The surface this nanobody covers is made of a strand, the face of a neighboring helix and the loops beside them, with hydrophobic side chains lying among charged ones. It belongs to a Rad60/SUMO-like domain-containing protein from Kwoniella.

Target sequence: MSASDSDSEPELLIEIQPTDGKAQMPFKVLPTTKFSKIFTAYEDRLNVDKGSYKYMYNGARIHRDGDSTPKMSEFKIGRQYVVEANLEQLGG

Starting nanobody: DVQLVESGGGLVQAGGSLRVSCAASGRTDSVYSMGWFRQAPGKEREFVAAITLFNGSTYYADSVKGRFTISRDSAKNTVYLQMNSLKPEDTAVYYCAATRIPLIDVDYSDTNFYYWGQGTQVTVSS

Modelled complex:
């Protein structure tokens, strides 16, 4: 298969959007990149404890420590998706 | 937005050393990585080295690993490329580049860097 004229990359954008006032941050990743790797990079940049956030897309949880990938969630290359980061709360 | 200005290029004999600098100005607070690309006449621009600003992690093209060192001075928003053991094949225009977007599992290609300097010529004579 010949490359496109622009040498297009099989990448997509995932923006982590927290609900607690912390910084939102986009990531350029592959469909095969584990979500856990993305979330760890977000938490490292914010310098917060691992497990501080519950991650949600379209009302469904993406488990922080799982093996799921954007490809498994049917995210498409060349698009941008928003994953919500909510502080973990143990009830109230 | 972000402006990048290279300096320090020049002519050097093979086996010699040269240090090029890149000063960043403007809205630099959200720059994620800065790096260097190079383009020799008639060739495609290629990745040389990059540094992630918040944690200092460095990445190198295989052709320069062990000879080139990228570093930063956060107080001056400046990134340096120390080039040792220079070869005639290192002759190129060296471009400073920056991106605001973290790259995870994604190649350090010129399409993933969105801010570019004007370039500085490095010529290595045999």

Residues are numbered sequentially along each chain, not by an antibody scheme. The binder's CDR3 runs along the target's strand at Pro26 to Val29 and reaches Lys37 on the helix, while Phe54 in CDR2 rests against the target's Arg45. All structures and effects described here come from computer prediction, not measurement. Each mutant is compared with the parent, meaning the best design up to that point.

The binder's Asp105 lies against the target's Leu30, hydrogen-bonds to Thr33 and forms a salt bridge with Lys37. What does D105T do? Predicted affinity is far lower, and the mutant has no reliable placement on the target. Threonine can still hydrogen-bond, but it is neutral, so losing the charge pairing with Lys37 is a likely cause.

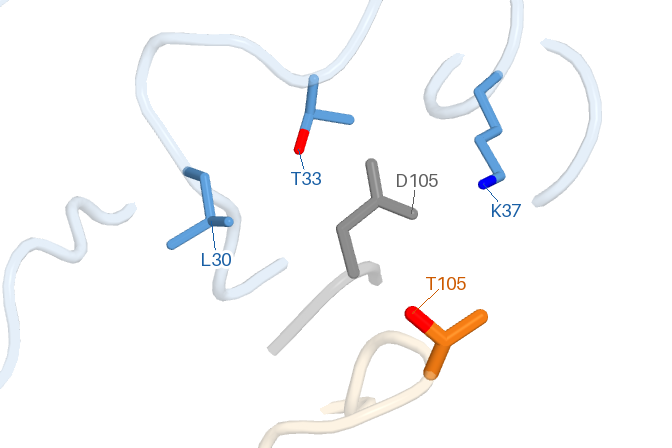
D105T laid onto the parent's pose near the target's Leu30, Thr33 and Lys37, with the old side chain gray, the new one orange and target residues blue. These views use one predicted model apiece and draw its polar contacts as dashes; the text counts only contacts that most of the models share.

Next door, the binder's Val106 nestles among the target's Glu11, Lys28, Val29 and Leu30. How does V106W fare? It has much lower predicted affinity, and its position on the target is uncertain. A site that fits a small branched side chain probably has no room for an indole ring.

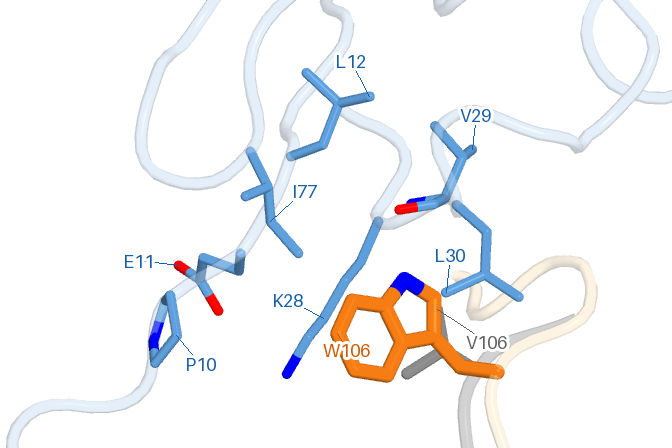
V106W with the surrounding target residues, including Glu11, Lys28, Val29 and Leu30.

The binder's Ile104 touches the target's Phe27, Thr33, Lys37 and Ile38, and its backbone hydrogen-bonds to that of Lys28. What follows from I104M? Predicted affinity falls sharply, and no trustworthy complex emerges. Methionine is also hydrophobic, but it is longer and more flexible. Isoleucine's compact, beta-branched shape may both fill the site and favor the extended backbone that pairs with the target's strand.

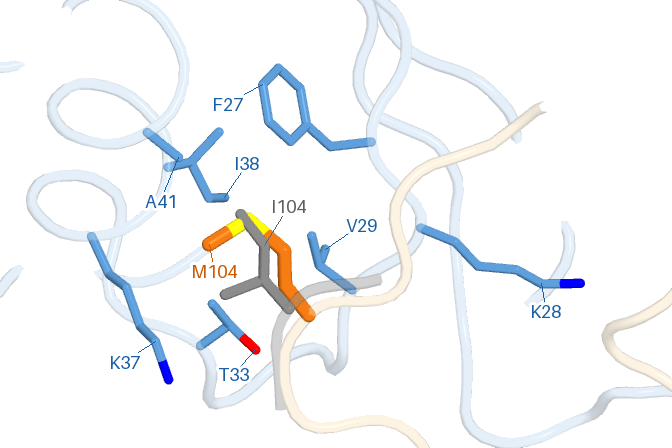
I104M among target residues including Phe27, Thr33, Lys37 and Ile38.

Leu103 of the binder rests against the target's Lys28. What happens when L103G removes its side chain? The result is a far lower predicted affinity, with no dependable pose. Glycine gives up the contact and adds flexibility, which could loosen the stretch of CDR3 that pairs with the target.

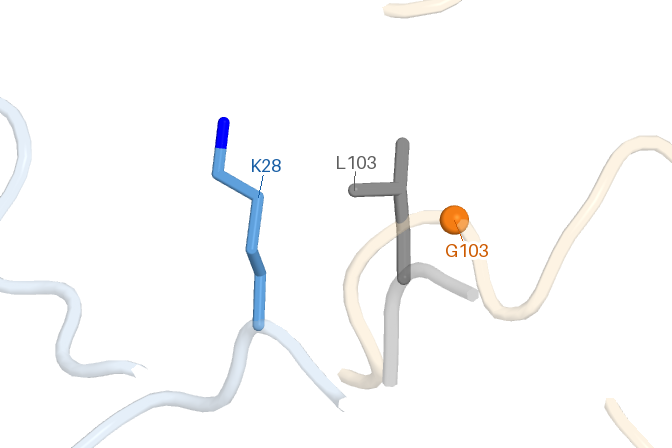
L103G beside the target's Lys28.

What if I104Y puts an aromatic ring where the binder's isoleucine meets the target's Phe27, Thr33, Lys37 and Ile38? Predicted affinity is much lower, and the binding mode is unresolved. Tyrosine is probably too bulky for the space between strand and helix, and like methionine it lacks beta branching.

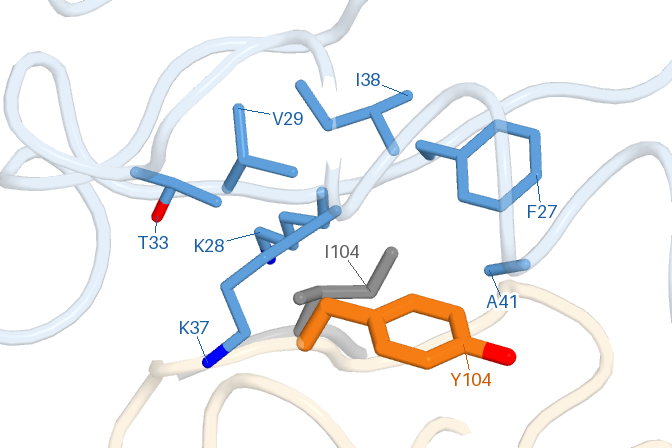
I104Y with target residues including Phe27, Val29, Lys37 and Ile38.

The binder's Asn112 hydrogen-bonds to the target's Lys28. How does the negative charge of N112D change things? This mutant has lower predicted affinity. Asp112 does form a salt bridge with Lys28, but the binder's Ile101 loses contact with the target's Pro26. The nearby Glu9 and Glu11 of the target may repel the new carboxylate, or the loop may shift. A new salt bridge need not be a net gain.

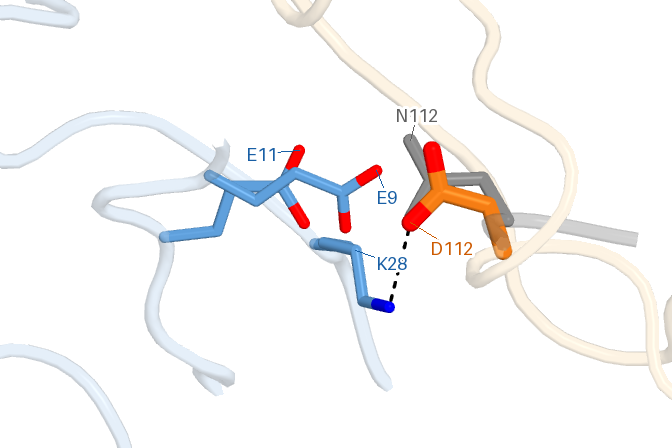
N112D near the target's Glu9, Glu11 and Lys28.

D105R reverses the charge of the binder residue that engages the target's Leu30, Thr33 and Lys37. What is the effect? Predicted affinity drops a long way, and the nanobody cannot be placed with confidence. Arginine would bring a positive charge up to Lys37. Together with the threonine mutant, this suggests that the site calls for an acid.

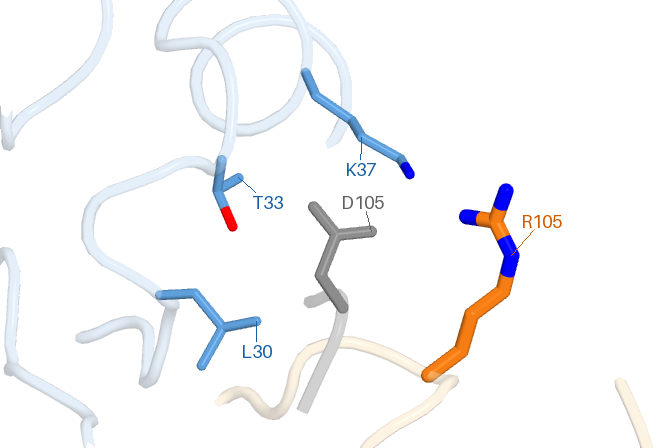
D105R laid onto the parent's pose, with the target's Leu30, Thr33 and Lys37.

L103I swaps the binder's leucine, which lies against the target's Lys28, for its isomer. Where does that leave the design? Predicted affinity is lower, though the loss is smaller than with glycine. Ile103 only grazes Lys28, and the binder's Ile101 comes away from the target's Pro26. Branching closer to the backbone may nudge the loop out of its fit.

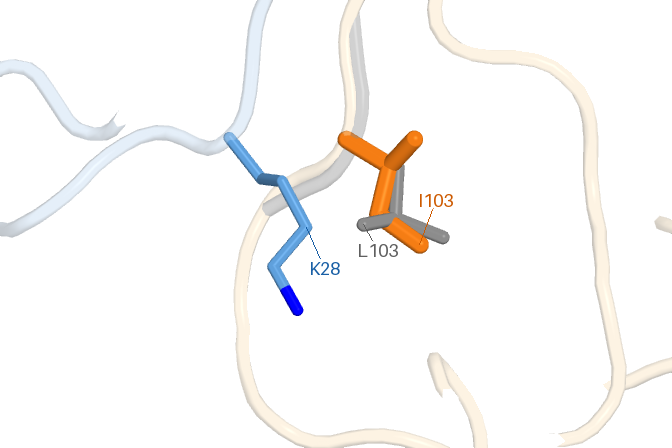
L103I next to the target's Lys28.

And what of L103H, which replaces that same leucine against the target's Lys28 with a polar ring? A large fall in predicted affinity follows, and the pose is unreliable. Histidine may be a poor partner for the lysine's aliphatic stem. Glycine, isoleucine and histidine all trail leucine, which points to a need for its particular shape.

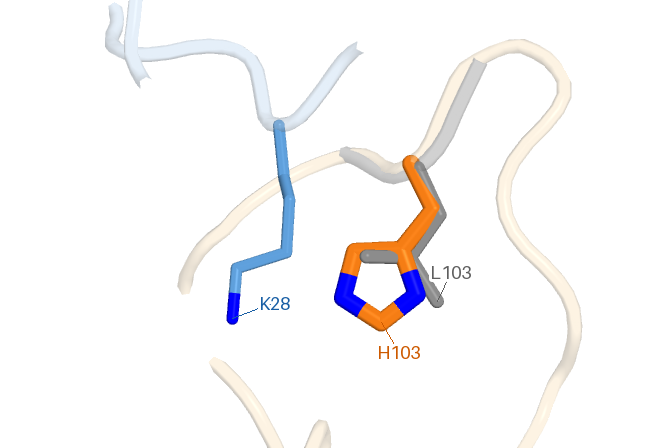
L103H alongside the target's Lys28.

Over in CDR1, the binder's Tyr32 just brushes the target's Arg45. What comes of Y32R? Predicted affinity is far lower, with no convincing arrangement of the two proteins. So light a contact does not explain this well. The new arginine may repel Arg45, or the tyrosine may help support the binder's own loops.

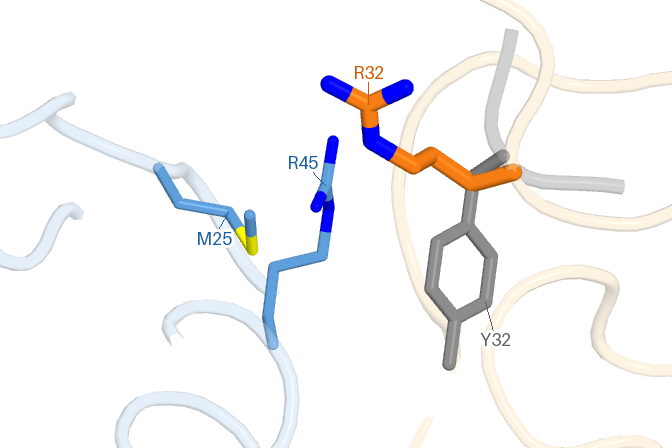
Y32R with the target's Met25 and Arg45.

I104Q places a polar amide where the binder's isoleucine contacts the target's Phe27, Thr33, Lys37 and Ile38. How does the interface respond? The mutant's predicted affinity is much lower, and its docking is uncertain. Glutamine is polar and lacks the beta branch, so it probably suits this largely hydrophobic recess poorly. With the methionine and tyrosine mutants, it suggests a site selective for shape.

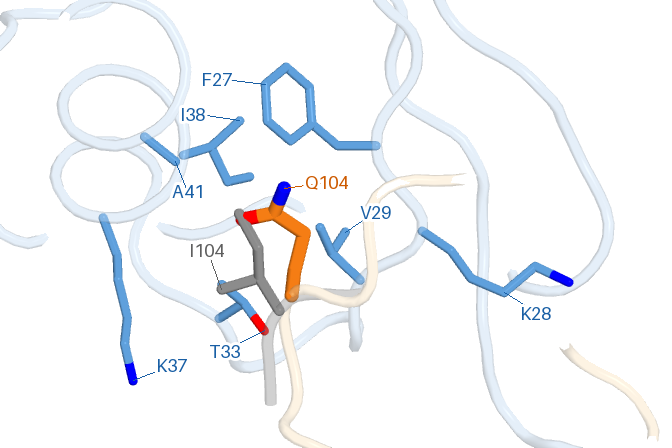
I104Q laid onto the parent's pose, among target residues including Phe27, Thr33, Lys37 and Ile38.

The binder's Pro102 sits against the target's Phe27 and makes a backbone hydrogen bond with Lys28. What does P102N do? Predicted affinity is higher, and this mutant becomes the parent. Asn102 keeps those contacts, adds backbone pairing with the target's Pro26, and uses its side chain to hydrogen-bond to the Pro26 backbone and to Arg45, which it also lies against. Proline has no backbone NH to donate, so the mutation probably gains by extending the strand pairing as well as by adding an amide. These gains appear to outweigh a lost contact between the binder's Ile104 and the target's Ile38.

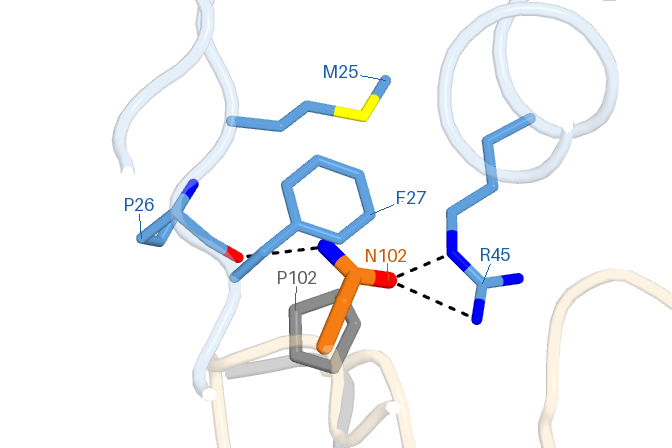
P102N with the target's Met25, Pro26, Phe27 and Arg45.

In the parent, now carrying Asn102, the binder's Asp107 makes only glancing contact with the target's Glu11. What does the charge reversal D107R bring? It gives higher predicted affinity and is carried forward with Asn102. Arg107 merely skims the target's Glu9 and Glu11, without a salt bridge, so direct contacts explain little. The likely benefit is electrostatic, since a positive charge replaces a negative one beside the target's acidic N-terminal stretch.

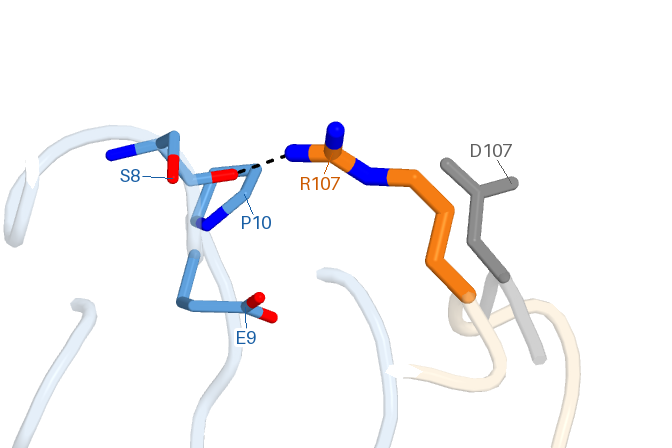
D107R near the target's Ser8, Glu9 and Pro10.

The binder's Ile101 now contacts the target's Leu13, Pro26, Phe27 and Lys28. What is the result of trimming it with I101A? Predicted affinity is far lower, and no reliable pose is found. A methyl group presumably cannot cover the hydrophobic patch that isoleucine spans.

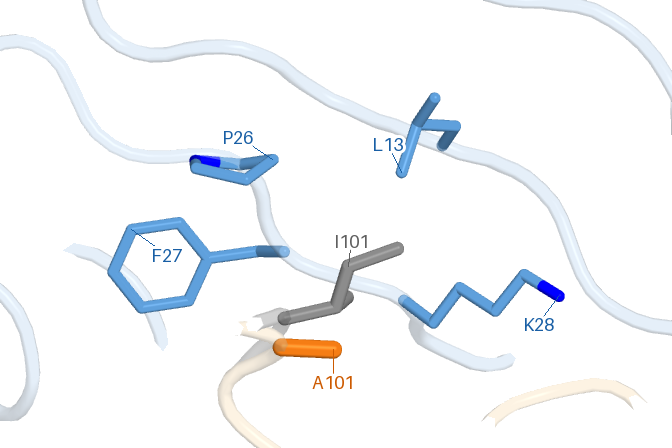
I101A laid onto the parent's pose, with the target's Leu13, Pro26, Phe27 and Lys28.

In this parent, the binder's Leu103 has only a faint contact with the target's Lys28. How does L103G fare in this setting? Once again predicted affinity is much lower. Gly103 stays marginally in touch with Lys28, and the binder's Ile104 regains the target's Ile38, but the binder's Asn112 loses its hydrogen bond to Lys28. Leucine's value may therefore lie mostly in holding CDR3 in shape.

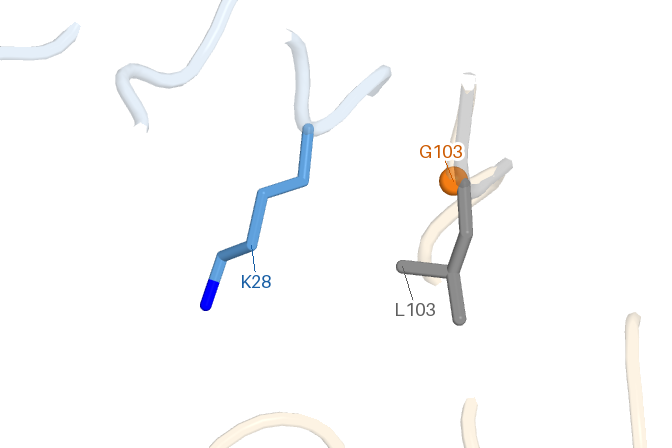
L103G in the parent carrying Asn102 and Arg107, beside the target's Lys28.

The binder's Arg107 lightly touches the target's Glu9 and Glu11. What does R107K do? Predicted affinity is about the same, and the parent keeps its arginine. Lys107 grazes the target's Asp7 and Glu11. The similar result for both basic residues fits a general charge effect better than a specific contact.

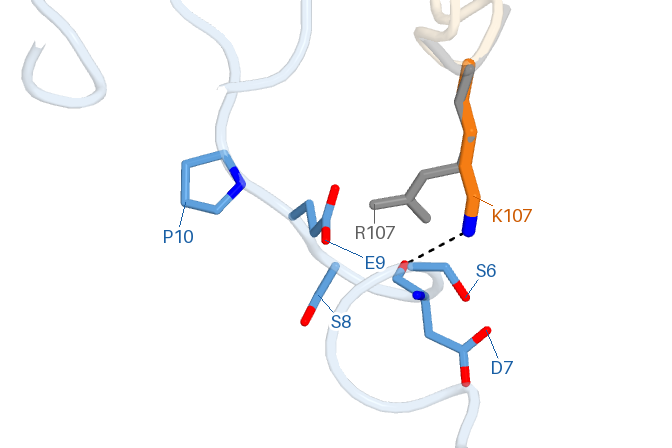
R107K near the target's Ser6, Asp7, Ser8, Glu9 and Pro10.

The best design overall carries P102N and D107R. Its predicted affinity is far higher than that of the starting nanobody, although the modelled interface is only moderately confident.

Final nanobody: DVQLVESGGGLVQAGGSLRVSCAASGRTDSVYSMGWFRQAPGKEREFVAAITLFNGSTYYADSVKGRFTISRDSAKNTVYLQMNSLKPEDTAVYYCAATRINLIDVRYSDTNFYYWGQGTQVTVSS

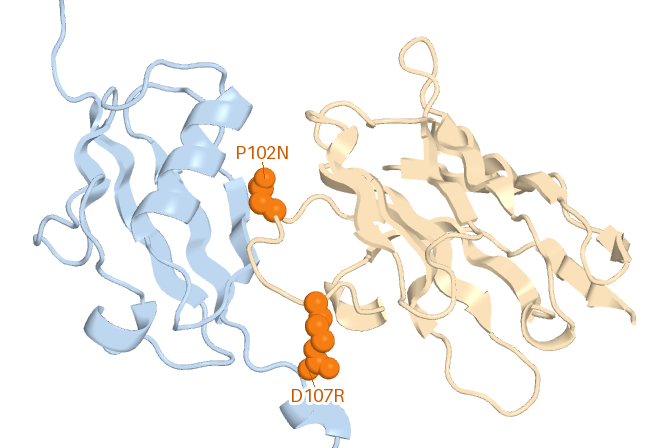
The whole final complex, with the target pale blue, the binder pale orange and the side chains that differ from the start as orange spheres.

For this target, the predictions favor a CDR3 that pairs its backbone with the strand at Pro26 and Lys28, through binder positions 102 and 104. Asparagine suits 102, where it offers a backbone NH and an amide that reaches the target's Arg45. Around it, the binder does best with closely fitting aliphatic side chains: Ile101 over the target's Leu13 and Pro26, Leu103 probably bracing the loop, Ile104 between Phe27 and Lys37, and Val106 beside Val29 and Leu30.

The favored charges follow the local surface, with aspartate at binder position 105 facing the target's Lys37, and arginine or lysine at 107 near its acidic N-terminal stretch. Neutral Asn112 is the preferred partner for the target's Lys28. In the final model, the binder's Tyr114 also hydrogen-bonds to that lysine, while its Ser30, Tyr32 and Phe54 gather around the target's Arg45, though of these only position 32 is tested. The predictions argue against shrinking binder positions 101 or 103, reshaping 103 or 104, adding bulk at 106, and placing an arginine at 32 or 105 or an acid at 107 or 112.